User: The target is an FeS cluster biogenesis domain-containing protein from Eubacteriales.

Target sequence: MRFEITHEAEQYIKNNGNSAMVLLGNITGCCGGGGGMVIPEIDLRTSKDLSGYDQIIIGDINIFVDKRIDSKKKIEISLGKFLWIKSLSVELV

Starting nanobody, numbered sequentially: QVQLQESGGGLVQAGGSLRLSCAASGSRSSNIIMGWYRQAPGKQREFVAISGINTADVAGSVKGRFTISRDNAKNTVYLQMNSLEPEDTAVYYCNVYRNFREYWGQGTQVTVSA

Predicted starting complex, target first:
Amino acid sequence: MRFEITHEAEQYIKNNGNSAMVLLGNITGCCGGGGGMVIPEIDLRTSKDLSGYDQIIIGDINIFVDKRIDSKKKIEISLGKFLWIKSLSVELV
Amino acid sequence: QVQLQESGGGLVQAGGSLRLSCAASGSRSSNIIMGWYRQAPGKQREFVAISGINTADVAGSVKGRFTISRDNAKNTVYLQMNSLEPEDTAVYYCNVYRNFREYWGQGTQVTVSA
């Protein structure tokens, strides 16, 4: 599993408890069947139940990644801003 | 996608109070920016209040009268409006920002009578 985390995002996670969770959001399928679209979300809060997550240590921070996320993808974590308020963003690339 | 449901609007006399609520669904994460905007007839939509996870701010014109708060477990933001004046009459819109995208509610009417 490859990661790209901007310096700003890393500092933001450090300032907010040193942990972040990459989870699956809504899974949507256009035409049914066994396929679905994976839409990632990121949260500074961690789940009480981490059994479905892999822990990855990057520097001084812990990233918990949903095991269902394709390990061939790169996880890109950045710090977004809307007006003057900051929020983490995540993409699978 | 994110879906927004506003509530709490209505008619109130000047000097009164209202509490608006906006529940965001379609996100499993509390890592979203939520806010309030308003639009009076014939005017442009204007910023009222904004909340991140650990930050909150309100427009200068309502500072001291309006307070924003949120329940992160429910992804719900609240706008407490005190000391209302007729100039606060507008449609109030909930707004959410996530992953570089904006989402808007349908709006709730607030009417403040003299």
């Amino acid at each position: 599993m490859r990661f790209e985390i901007t310096h700003e995002a890393e500092q933001y996670i450090k300032n907010n408890g040193n942990s972040a969770m990459v989870l699956l959001g809504n899974i949507t399928g256009c035409c049914g069947g066994g396929g679905g679209m994976v839409i990632p979300e990121i949260d500074l809060r961690t789940s009480k139940d981490l059994s479905g997550y892999d822990q990855i240590i990057i520097g001084d921070i812990n990233i918990f990644v949903d095991k269902r996320i394709d390990s061939k993808k790169k996880i890109e974590i950045s710090l977004g801003k809307f007006l003057w308020i900051k929020s983490l963003s995540v993409e699978l690339v | 996608q994110v879906q927004l449901q506003e509530s709490g609007g209505g008619l109130v006399q000047a000097g009164g109070s209202l509490r608006l609520s906006c529940a965001a669904s379609g996100s499993r994460s509390s890592n979203i920016i939520m806010g309030w905007y308003r639009q009076a007839p014939g005017k442009q939509r204007e910023f009222v209040a904004i909340s991140g996870i650990n930050t909150a701010d309100v427009a200068g014109s309502v500072k001291g009268r309006f307070t924003i708060s949120r329940d992160n477990a429910k992804n719900t933001v609240y706008l407490q409006m005190n000391s209302l004046e007729p100039e606060d009459t507008a449609v109030y819109y909930c707004n959410v920002y996530r992953n570089f995208r904006e989402y808007w509610g349908q709006g709730t009417q607030v009417t403040v009578s003299a």

Reply: All structures here are computed, and every effect on binding reflects a calculated interface score rather than an experiment.

User: What happens with S29Q, N31I and Y97H?

Reply: In CDR1, S29 hydrogen-bonds to target E41 and I42, and N31 to the backbone of target I42 and L88. Y97 in CDR3 rests against target F82. The mutant is predicted to impair binding greatly, and no reliable pose emerges. Isoleucine cannot make N31's side-chain hydrogen bonds, which may contribute.

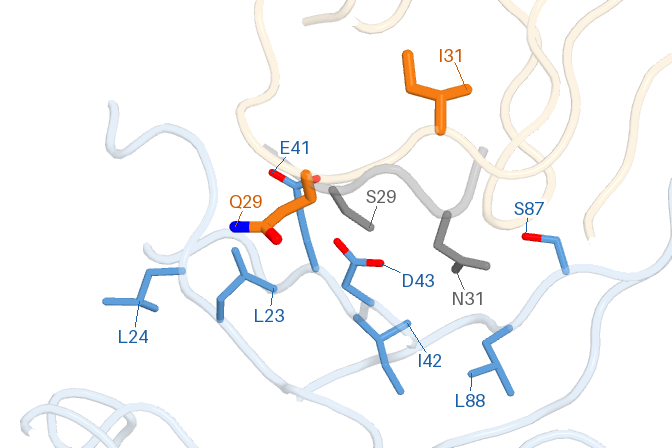
S29Q and N31I overlaid on the parent pose near target E41, I42 and L88, with old side chains gray, new ones orange and target residues blue. Dashes in these pictures mark polar contacts in a single prediction; some don't hold up in repeat predictions, and the text doesn't count them.

User: And R28I, S30L and I53L?

Reply: R28 contacts target L23, L24, G25 and E41, near the like-charged target R68. S30 hydrogen-bonds to target D43, and I53 in CDR2 grazes target L44. This mutant is superior by the score and becomes the parent sequence. L30 keeps the backbone bond to D43 and meets target L44 and T46, L53 reaches target N16, and I28 makes only faint contact. Added nonpolar contact and less charge repulsion may both help.

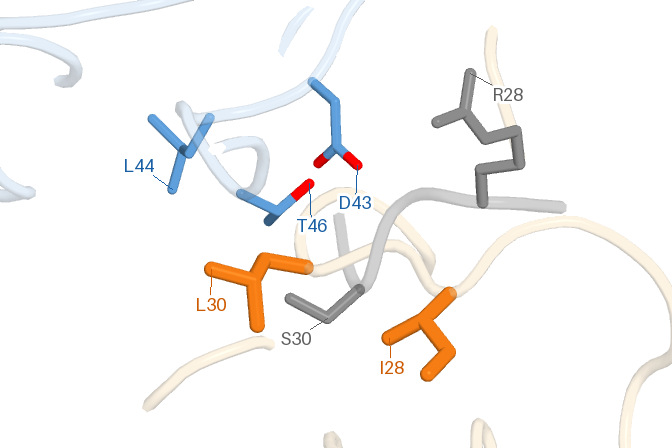
R28I and S30L beside target D43, L44 and T46.

User: What about L30F, I33T and E102I?

Reply: L30 lies along target L44 and T46, I33 sits against target F82, I85 and S87, and E102 in CDR3 also touches F82. The mutant is far inferior by the score, with no dependable pose. Phenylalanine may crowd its site, or threonine may cover the hydrophobic patch poorly.

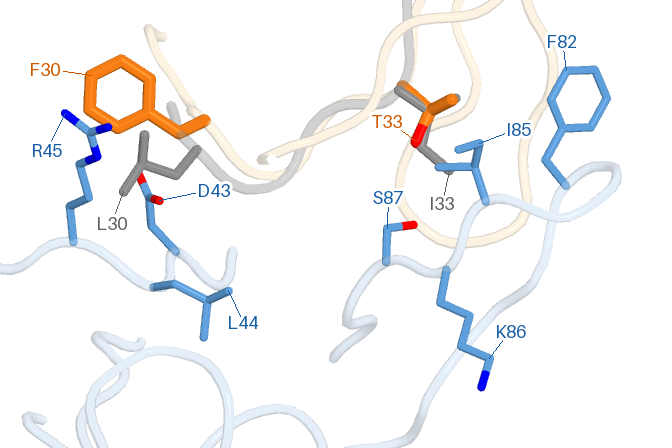
L30F and I33T near target L44, F82 and I85.

User: How do T55I and Y97F fare?

Reply: T55 in CDR2 brushes target I85, and Y97 leans on target F82. Together the replacements are predicted to impair binding. I55 gains contact with I85 and F97 retains F82, but binder L30 loses target L44 and T46. That distant loss may outweigh the local gain.

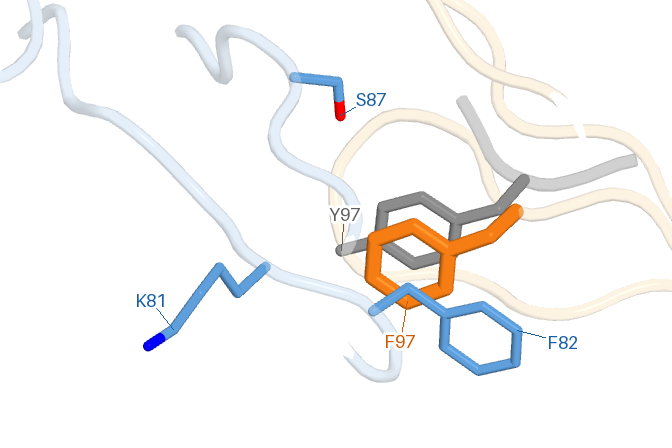
Y97F beside target K81, F82 and S87.

User: What do Y97A, R98S and F100M do?

Reply: All lie in CDR3, where Y97 touches target F82, R98 forms a salt bridge with target E41, and F100 covers target S89 and E91. Predicted binding is greatly impaired. A97 still reaches F82, but S98 has no stable partner and M100 only skims the surface. Losing the charge pair is a plausible cause, though not isolated.

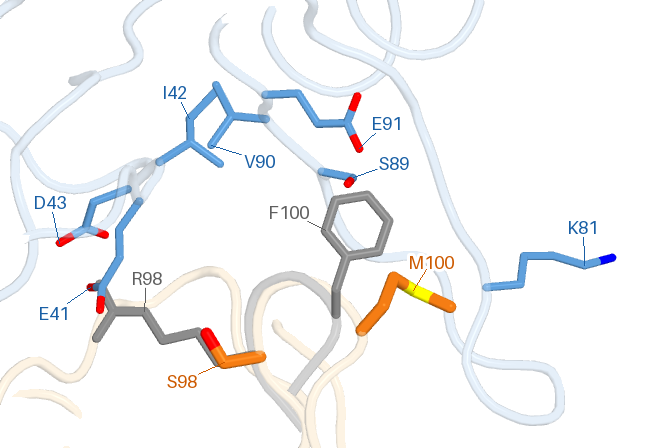
R98S and F100M near target E41, S89 and E91.

User: And N54R with F100N?

Reply: N54 in CDR2 lightly touches target N16, while F100 lies over target S89 and E91. The pair is predicted to improve binding, giving a new parent sequence. R54 hydrogen-bonds to N16 and binder N99 gains contact with target E41, though N100 only grazes S89. These polar contacts may compensate for the lost ring.

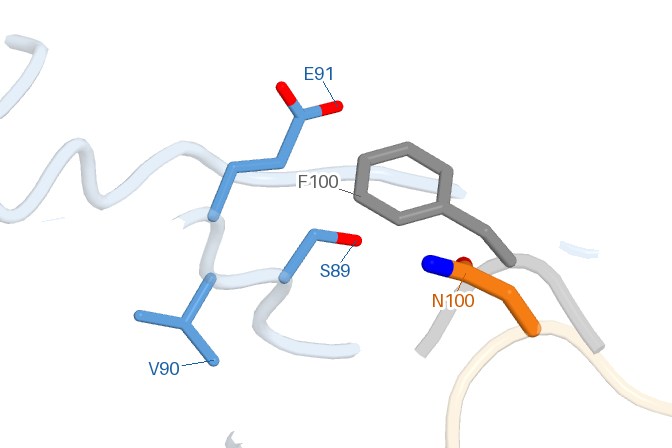
F100N beside target S89, V90 and E91.

User: What follows from L30Q and L53F?

Reply: L30 has its backbone bond to target D43 and rests on target L44 and T46; L53 meets target N16. By the score, the mutant is inferior. The pose shifts: F53 touches N16 and L44, but Q30 retains only slight contact with D43, and binder S29 and R54 lose hydrogen bonds. Polar glutamine probably suits the L44 surface less well than leucine.

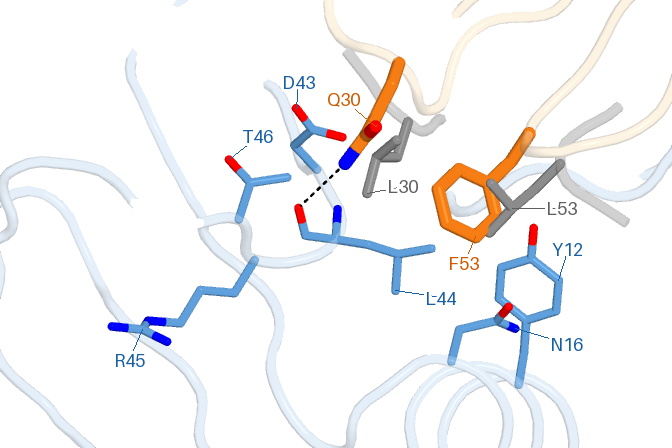
L30Q and L53F near target N16, D43 and L44.

User: How about N31S and I33W?

Reply: N31 bonds to target I42, D43 and L88, and I33 nestles against target F82, I85 and S87. A large impairment of binding is predicted, without a credible pose. Serine may be too short to bridge the target strands, and tryptophan too bulky for the neighboring patch.

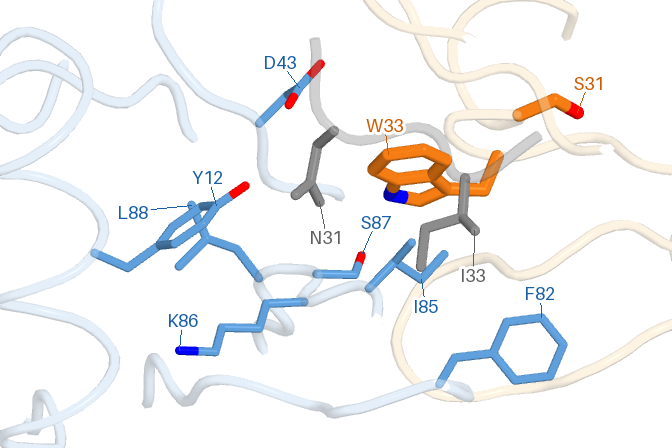
N31S and I33W near target F82, I85 and L88.

User: And N31M, I33M and Y97L?

Reply: N31 links the backbone of target I42 and L88, while I33 and Y97 share target F82. This mutant is far inferior by the score, and its placement is uncertain. Methionine lacks asparagine's amide, so lost backbone recognition is one possible explanation.

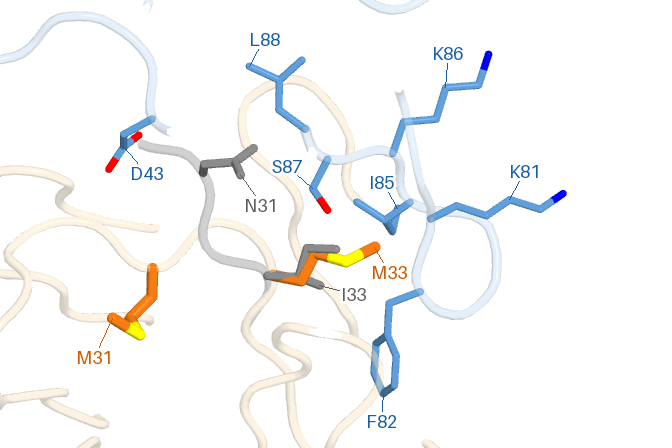
N31M and I33M overlaid on the parent pose near target D43, F82 and L88.

User: What about I50G, R54K and R98N?

Reply: I50 in CDR2 contacts target L83, W84 and I85, R54 bonds to target N16, and R98 pairs with target E41. These replacements are predicted to impair binding severely, leaving no trustworthy pose. Glycine removes a hydrophobic side chain and asparagine a positive charge; either could be costly.

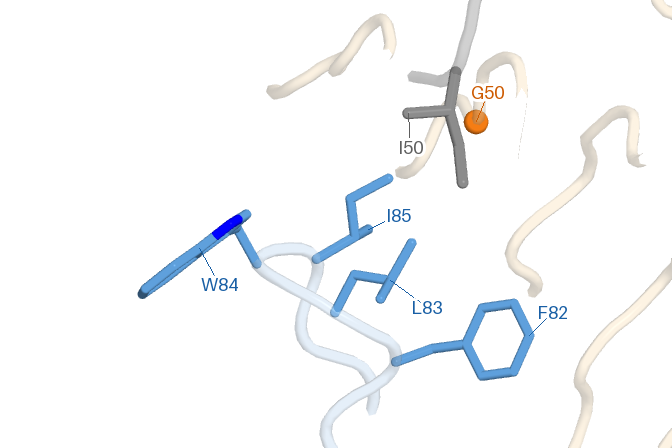
I50G beside target L83, W84 and I85.

User: What comes of S29N, L30I and R54N?

Reply: S29 hydrogen-bonds to target D43, L30 lies against target L44 and T46, and R54 bonds to target N16. The mutant is superior by the score and is now the parent sequence. N29 bonds to target E41 and the I42 backbone, I30 contacts L44 and target R45, and binder I28 also settles against R45. N54 keeps the N16 bond, so a closer CDR1 fit probably explains the gain.

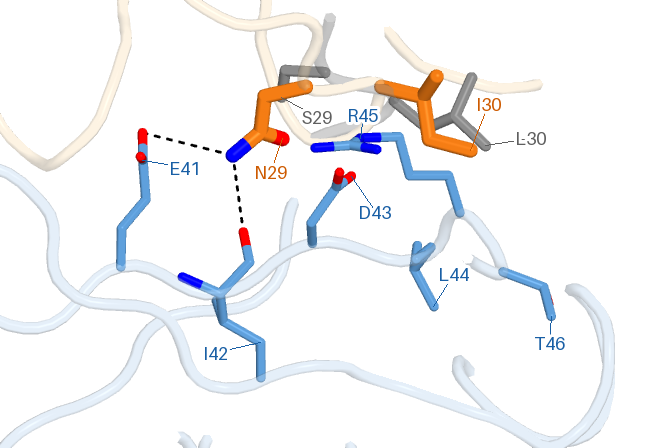
S29N and L30I along target E41 to T46.

User: And I28D with G52W?

Reply: I28 rests on target R45 and bonds to it through the backbone, while G52 in CDR2 grazes target I85. The result is far inferior by the score. D28 forms salt bridges with target R45 and K48, and W52 meets I85, but binder N31, I33 and L53 each lose a contact. The new charge pairs or the bulky ring may disturb the surrounding fit.

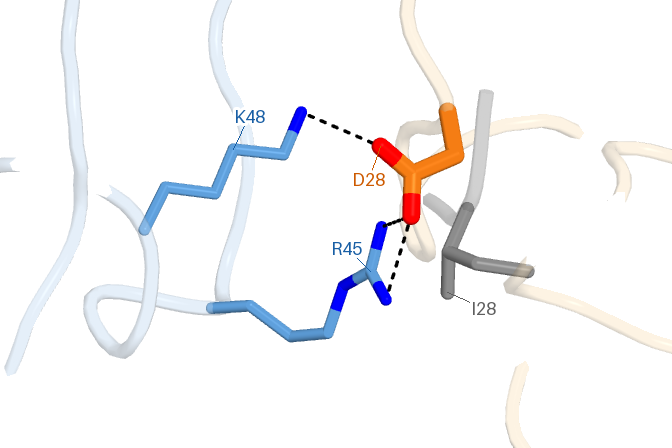
I28D beside target R45 and K48.

User: How do N29S and T55G compare?

Reply: N29 bonds to target E41 and I42, and T55 just reaches target I85. They are predicted to impair binding sharply. S29 bonds to target D43 instead, G55 stays marginal, and the bond from binder D57 to target W84 disappears. Serine's shorter reach or a looser CDR2 could be responsible.

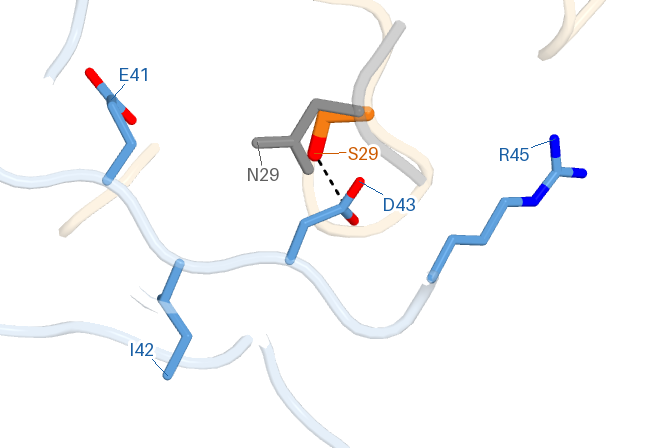
N29S near target E41, I42 and D43.

User: What about N29S, I30S and N100F?

Reply: N29 bonds to target E41 and I42, I30 covers target L44 and R45, and N100 brushes target S89. By the score, this mutant is far inferior. F100 gains contact with S89 and S30 hydrogen-bonds to target D43 and R45, yet S29 misses E41 and position 30 loses L44. The new contacts apparently cannot make up for those losses.

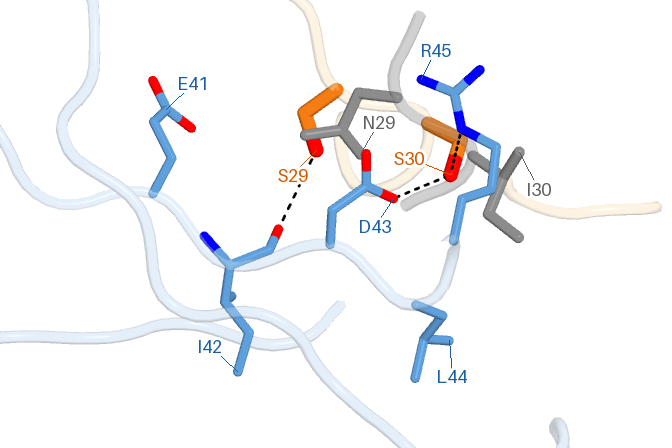
N29S and I30S beside target E41, D43, L44 and R45.

User: And N29S with I30S alone?

Reply: Again, N29 starts out bonded to target E41 and I42, with I30 against target L44 and R45. Here too, predicted binding is greatly impaired. S29 loses E41, S30 loses L44 and R45, and binder N31 no longer bonds to I42. The two serines thus suffice for a large loss without N100F, probably by loosening CDR1.

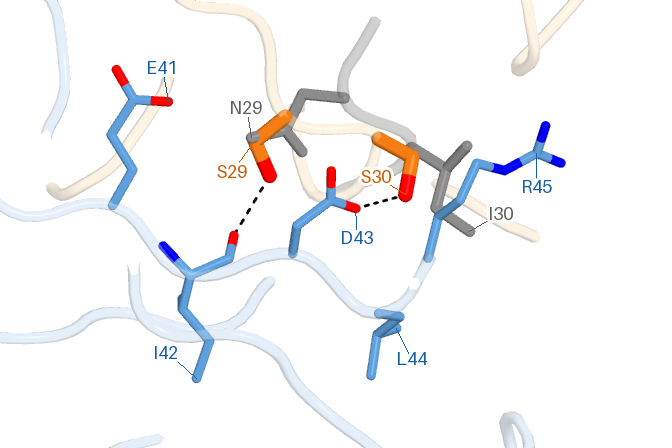
N29S and I30S along target E41 to R45.

User: What happens with N31I and I50W?

Reply: N31 bonds to the backbone of target I42 and L88, and I50 sits against target L83, W84 and I85. The mutant is predicted to impair binding heavily, and no convincing pose is found. Isoleucine removes the amide, while tryptophan may overfill the space beside the target loop.

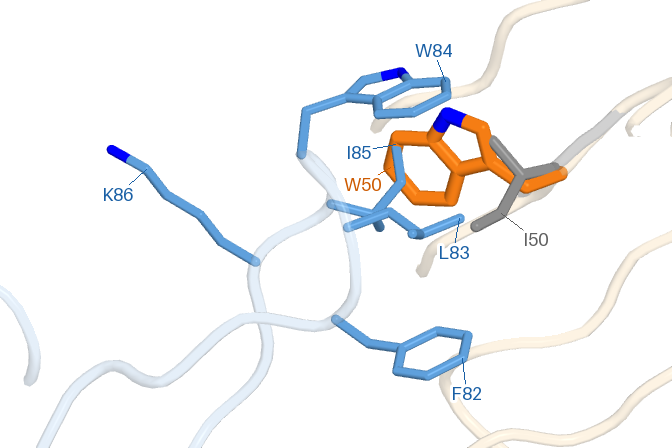
I50W overlaid on the parent pose beside target L83, W84 and I85.

User: Which design is best overall?

Reply: The parent sequence carrying R28I, S29N, S30I, I53L and F100N is far superior to the start by the score, and its interface is confidently predicted.

Final sequence: QVQLQESGGGLVQAGGSLRLSCAASGSININIIMGWYRQAPGKQREFVAISGLNTADVAGSVKGRFTISRDNAKNTVYLQMNSLEPEDTAVYYCNVYRNNREYWGQGTQVTVSA

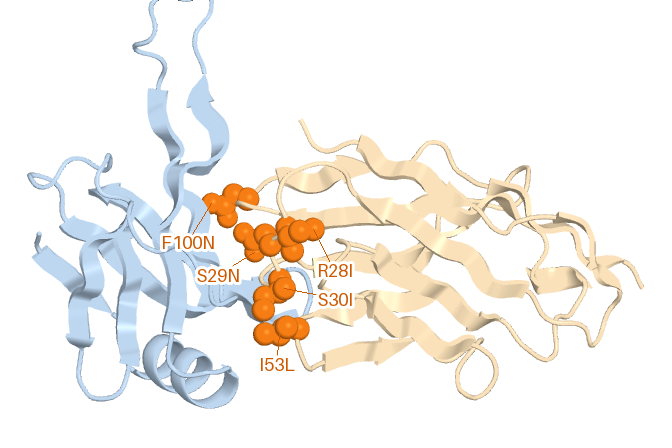
The final complex, with the target pale blue, the binder pale orange and side chains that differ from the start as orange spheres.

User: What does this target want from a binder?

Reply: The predictions favor a CDR1 fitted along target E41 to R45. That means amides at binder 29 and 31, bonding to target E41 and the backbone of I42 and L88, and branched nonpolar side chains at 28 and 30, against target R45 and L44.

Around target F82 to I85, they favor isoleucine at binder 33 and 50, supported by F47, Y97 and a hydrogen bond from D57 to target W84. Binder R98 supplies the positive charge for target E41, while L53 and a hydrogen-bonding residue at 54 meet target N16. Position 100 needs no ring.

They disfavor replacing binder N31 or R98, making I33 or I50 much larger or smaller, and returning both 29 and 30 to serine. Because every mutant combines replacements, these preferences for individual positions remain inferences.